# Side-chain changes in a nanobody designed against YhbY

The nanobody covers a largely helical surface of YhbY, a ribosome assembly RNA-binding protein from Desulfobacterales. This surface mixes nonpolar, basic and acidic side chains and is bordered by loops. All structures and outcomes here are computed, with each effect drawn from a model's assessment of the interface and none from measurement.

Target sequence: MEKLKGFEKKYLRGLAHGRKPLVLIGQKGVTPALFKAIDAALDTHELIKIKFNDFKEKDQKAAACDDIETQTGAVLVGTIGHMAIFYRPQADPDRRKIIIPGRPAKKNLSNI

Starting nanobody: EVQLVESGGGLVQAGGSLRLSCVASGITESSYAMAWYRQPPGNERDWVATIRYDIPNYADSVKGRFTVSRDNAKNTLYLQMNSLEPEDTATYYCWDIKRDIWGQGTLVTVSS

Numbering is sequential along each chain, not by an antibody scheme. Every change is in the binder and is compared with the parent, the best design up to that point.

Initially, binder Tyr32 (CDR1) and Arg52 (CDR2) meet target Asp39. In CDR3, Trp95, Ile97 and Asp100 together cover target Pro32, Phe35 and Lys36. Framework Tyr37 and Trp102 also rest on target Pro32, and framework Trp47 on target Thr70 and Gln71.

## Trial 1

With p.Asn57Arg and p.Tyr58Ile in CDR2, computed binding goes up. Asn57 only grazes target residues Thr70 to Gly73, whereas the longer arginine packs against Gly73. Position 58 brushes target Thr70 before and after. The new packing may help, though neither change is tested alone. Both are carried forward.

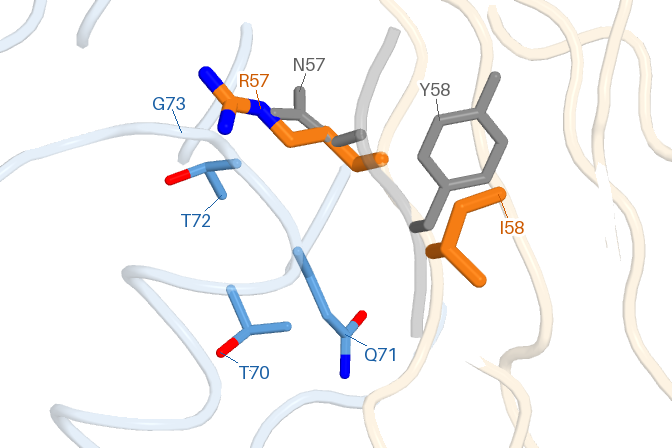
Close-up of p.Asn57Arg and p.Tyr58Ile near target Thr70 to Gly73, with old side chains gray, new ones orange and target residues blue. Each close-up shows one of several predicted models, with close polar atoms joined by dashes; the text counts only contacts that most of the models share.

## Trial 2

The pair p.Arg57Glu (CDR2) and p.Asp100Leu (CDR3) is predicted to diminish binding sharply. Position 57 leaves target Gly73 and only skims Thr70. Asp100 lies lightly against target Lys36, whereas Leu100 packs on target Val30, Phe55 and Ala64 and forms a backbone hydrogen bond with Gln60. These contacts belong to a different pose, so they do not extend the existing interface. The parent stays.

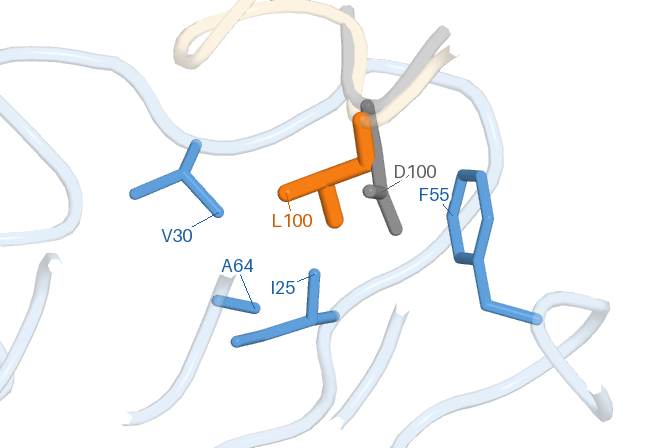
The p.Asp100Leu change near target Ile25, Val30, Phe55 and Ala64, with the parent overlaid on the new pose.

## Trial 3

Combining p.Arg52Phe and p.Tyr53Val in CDR2 with p.Ile97Thr in CDR3 makes the nanobody far less likely to bind, by the model. No reliable pose emerges. In the parent, Arg52 forms salt bridges with target Asp39 and Asp43, Tyr53 grazes target Ala91, and Ile97 packs on target Phe35. Losing both charge pairing and nonpolar bulk plausibly explains the drop. The variant is discarded.

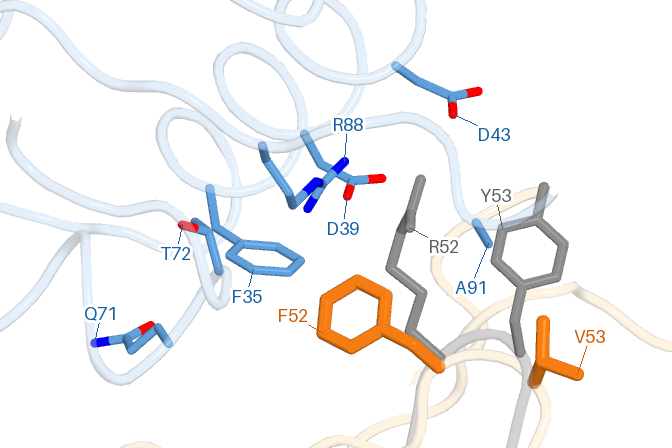
The p.Arg52Phe and p.Tyr53Val changes, overlaid on the parent's pose, near target Phe35, Asp39, Asp43 and Arg88.

## Trial 4

Predicted binding is much weaker with p.Arg52Phe and p.Arg57Lys, and the model cannot place the binder confidently. Lysine retains the charge of Arg57, which packs on target Gly73, but phenylalanine cannot replace the salt bridges to target Asp39 and Asp43. Position 52 is therefore the likelier cause. Neither change is kept.

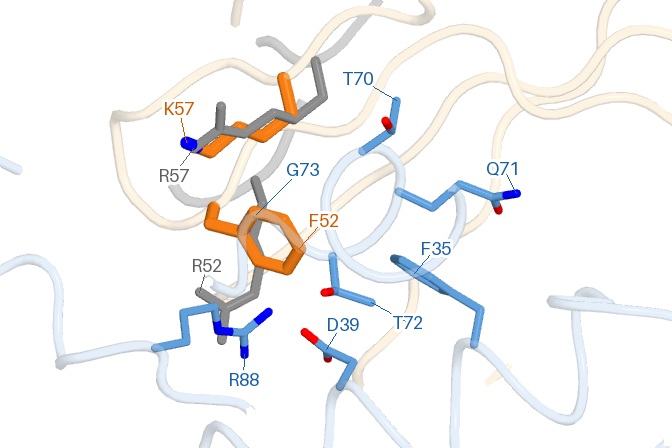
The p.Arg52Phe and p.Arg57Lys changes near target Phe35, Asp39, Thr70 to Gly73 and Arg88.

## Trial 5

A variant with p.Tyr32His (CDR1) and p.Lys98Trp (CDR3) is expected to be a weaker binder. Tyr32 packs against target Asp39 and hydrogen-bonds to it, while the shorter histidine makes no lasting contact. Trp98 packs on target Ala40, where lysine only brushed target Lys36, and binder Ile97 gains packing on Lys36. This apparently fails to offset the lost contact, and the parent remains.

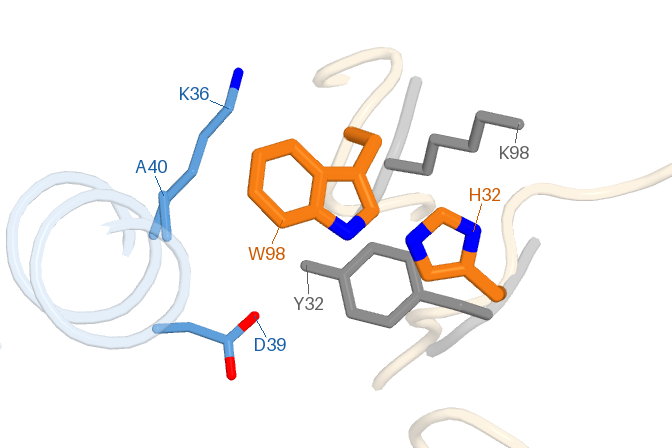
The p.Lys98Trp and p.Tyr32His changes beside target Lys36, Asp39 and Ala40.

## Trial 6

Computed binding goes down steeply with p.Tyr32Leu and p.Arg57Glu, leaving no dependable pose. Leucine cannot reproduce the hydrogen bond from Tyr32 to target Asp39, and glutamate reverses the charge of the residue that lies on target Gly73. Either could be responsible, and both are dropped.

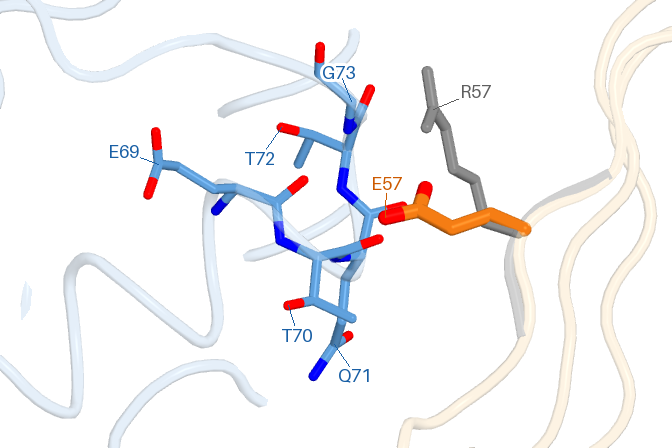
The p.Arg57Glu change, overlaid on the parent's pose, near target Glu69 to Gly73.

## Trial 7

On its own, p.Lys98Gln is predicted to boost binding. Both side chains make only glancing contact with target Lys36, but neighboring binder Ile97 gains a backbone hydrogen bond to that residue. Removing a positive charge near the target lysine may let CDR3 settle more favorably. Gln98 joins the parent.

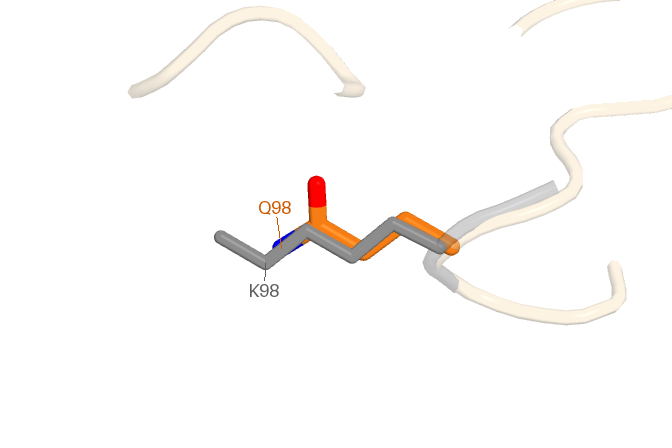
The p.Lys98Gln change, with no target residue near enough to draw.

## Trial 8

With p.Trp95Val and p.Arg99Glu in CDR3, the design is expected to be a far weaker binder. Its placement becomes uncertain. Trp95 covers target Pro32 and Phe35, while Arg99 scarcely reaches target Lys36. Valine probably leaves that nonpolar patch underfilled, although the charge reversal may also contribute. The parent is retained.

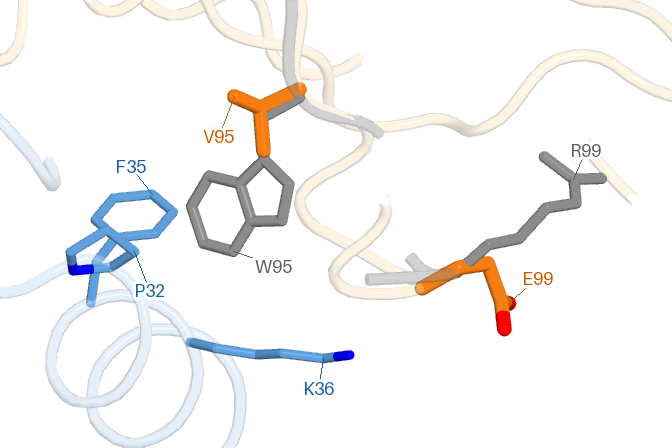
The p.Trp95Val and p.Arg99Glu changes, overlaid on the parent's pose, near target Pro32, Phe35 and Lys36.

## Trial 9

The single change p.Ile97Tyr leaves predicted binding much weaker. Ile97 packs on target Phe35 and makes a backbone hydrogen bond to Lys36, whereas the tyrosine variant has no trustworthy pose. The larger ring may fit poorly among this parent's other side chains, but no contacts are available to show why. Isoleucine stays.

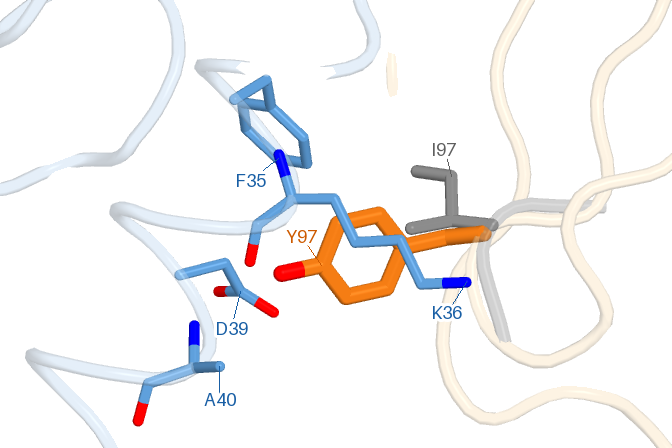
The p.Ile97Tyr change, overlaid on the parent's pose, near target Phe35, Lys36, Asp39 and Ala40.

## Trial 10

After p.Ile55Thr in CDR2, computed binding is essentially unchanged. Neither residue keeps a consistent contact with the target, which probably explains why a more polar side chain matters little here. The change is not adopted.

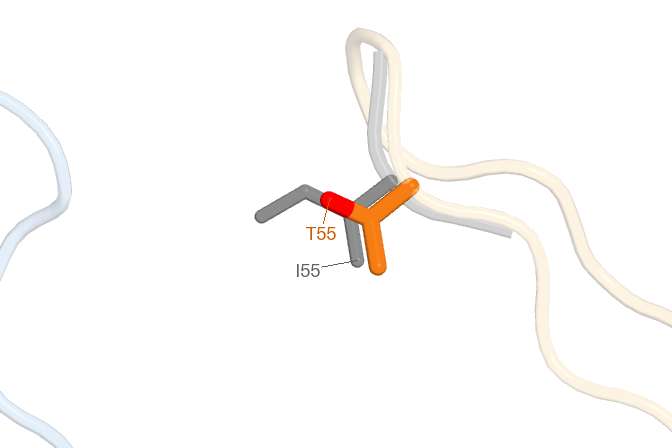
The p.Ile55Thr change, with no target residue within drawing range.

## Trial 11

Together, p.Tyr32Gly and p.Arg52Val make the nanobody much less likely to bind, by the model. No pose is well supported. Neither glycine nor valine can supply the parent's hydrogen bond to target Asp39 or its salt bridges to Asp39 and Asp43, so this acidic pair presumably goes without partners. The parent stands.

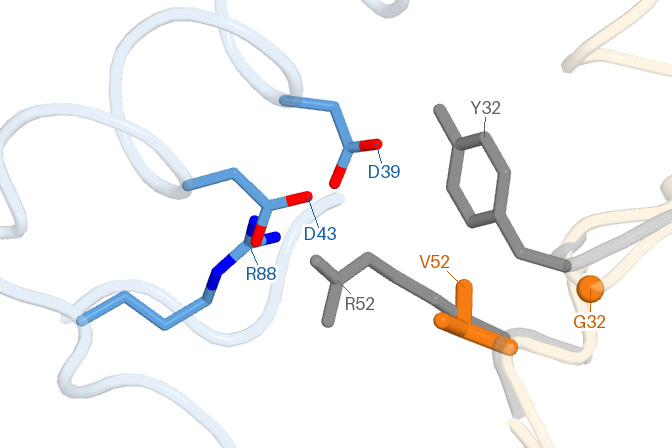
The p.Arg52Val and p.Tyr32Gly changes, overlaid on the parent's pose, near target Asp39, Asp43 and Arg88.

## Trial 12

Computed binding goes down with p.Tyr32Lys alone. A salt bridge to target Asp43 replaces the hydrogen bond to Asp39. Binder Arg52, Tyr53 and Trp95 gain packing on target Arg88, Ala91 and Lys36, respectively. However, Arg52 stops packing on target Asp39, and binder Ile97 loses its backbone hydrogen bond to Lys36. These losses seem to outweigh the gains, and Tyr32 is kept.

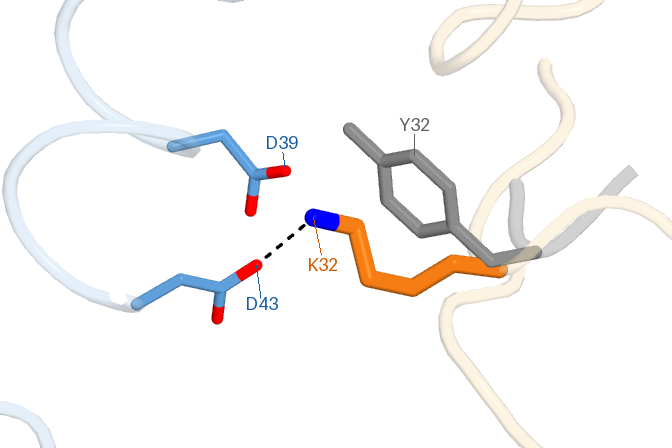
The p.Tyr32Lys change beside target Asp39 and Asp43.

## Trial 13

Predicted binding is stronger when p.Tyr32Lys, p.Ile97Tyr and p.Gln98Asn are combined. Lys32 forms salt bridges with both target Asp39 and Asp43. Tyr97 preserves isoleucine's contacts with target Phe35 and Lys36, adds packing on Lys36 and Asp39, and hydrogen-bonds to Asp39. Asn98, like glutamine, only grazes target Lys36. Binder Arg57 and Trp95 gain packing on target Gln71 and Lys36, respectively.

Lys32 and Tyr97 each diminish predicted binding alone, so they may support one another around target Asp39, though a role for Asn98 cannot be excluded. All three are carried forward.

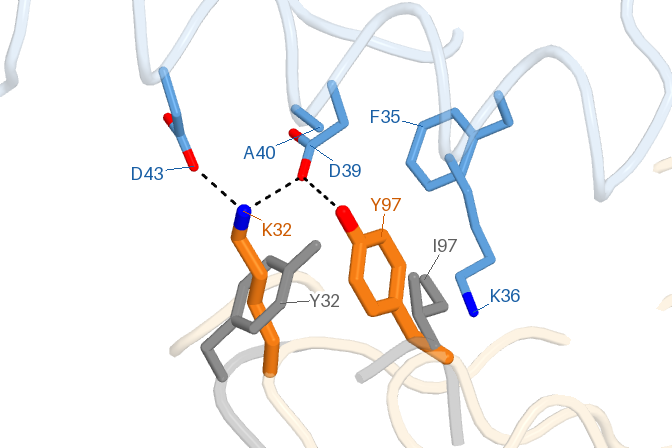
The p.Ile97Tyr and p.Tyr32Lys changes near target Phe35, Lys36, Asp39, Ala40 and Asp43.

## Trial 14

Introducing p.Lys32Phe and p.Arg52Leu is predicted to diminish binding greatly. The model settles on no pose. Both parent residues form salt bridges with target Asp39 and Asp43, and their nonpolar replacements are presumably poor partners for two carboxylates. Both changes are rejected.

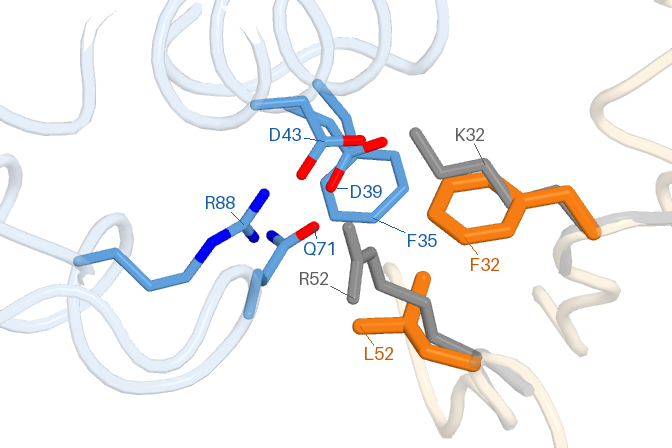
The p.Lys32Phe and p.Arg52Leu changes, overlaid on the parent's pose, near target Phe35, Asp39, Asp43, Gln71 and Arg88.

## Trial 15

The CDR2 changes p.Thr50Val, p.Arg52Phe and p.Arg57Lys give much weaker predicted binding. Phe52 packs on target Phe35, Asp39 and Thr72 but gives up both salt bridges. Lys57 packs only on target Thr70, where arginine spans Gln71 to Gly73. Val50 brushes target Phe35, as threonine does, and also Gln71. Aromatic packing appears not to compensate for these losses, so the parent is unchanged.

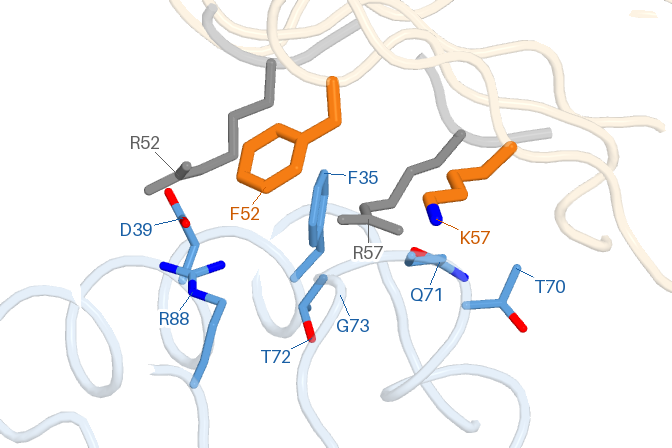
The p.Arg52Phe and p.Arg57Lys changes beside target Phe35, Asp39, Thr70 to Gly73 and Arg88.

## Trial 16

With p.Lys32Asn, p.Arg57Thr and p.Ile58Asp, computed binding goes down markedly. No credible pose remains. Neutral asparagine cannot form salt bridges with target Asp39 and Asp43, threonine is probably too short to span target Gln71 to Gly73, and aspartate puts a charge where Ile58 skims target Thr70. Their effects cannot be separated, and none is kept.

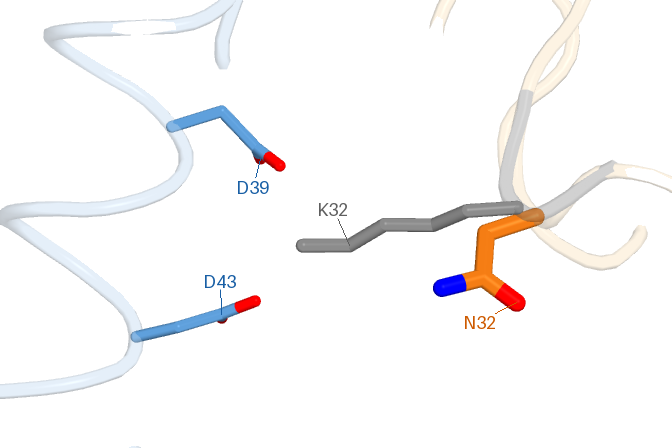
The p.Lys32Asn change, overlaid on the parent's pose, near target Asp39 and Asp43.

## What the predictions favor

The best design comes from trial 13 and differs from the start by p.Tyr32Lys, p.Asn57Arg, p.Tyr58Ile, p.Ile97Tyr and p.Lys98Asn. It is expected to be a far stronger binder than the start, and its interface is modelled with confidence.

Final nanobody: EVQLVESGGGLVQAGGSLRLSCVASGITESSKAMAWYRQPPGNERDWVATIRYDIPRIADSVKGRFTVSRDNAKNTLYLQMNSLEPEDTATYYCWDYNRDIWGQGTLVTVSS

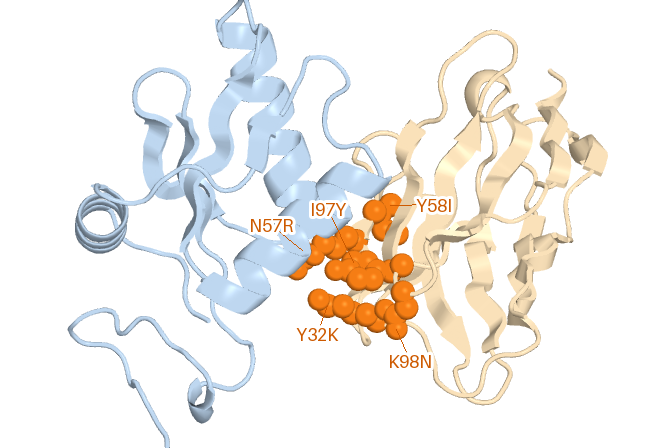
The whole final complex, with the target pale blue, the binder pale orange and side chains that differ from the start as orange spheres.

The predictions favor long, positive side chains facing target Asp39 and Asp43, supplied by binder Arg52 and Lys32. Every variant lacking Arg52 has much weaker predicted binding, even though this arginine sits near the like-charged target Arg88; each such variant also carries other changes. Lys32 is favored only in company with Tyr97 and Asn98.

Target Pro32, Phe35 and Lys36 suit aromatic cover from binder Trp95 and Tyr97, with framework Tyr37 and Trp102 on the proline. Target Thr70 to Gly73 suit broad packing from binder Trp47 and Arg57. Near target Lys36, a neutral amide is favored over lysine at binder position 98.

The predictions argue against nonpolar replacements facing the two aspartates and, less directly, against shrinking binder Trp95 or shortening or reversing the charge of Arg57. They also caution against judging positions 32 and 97 in isolation.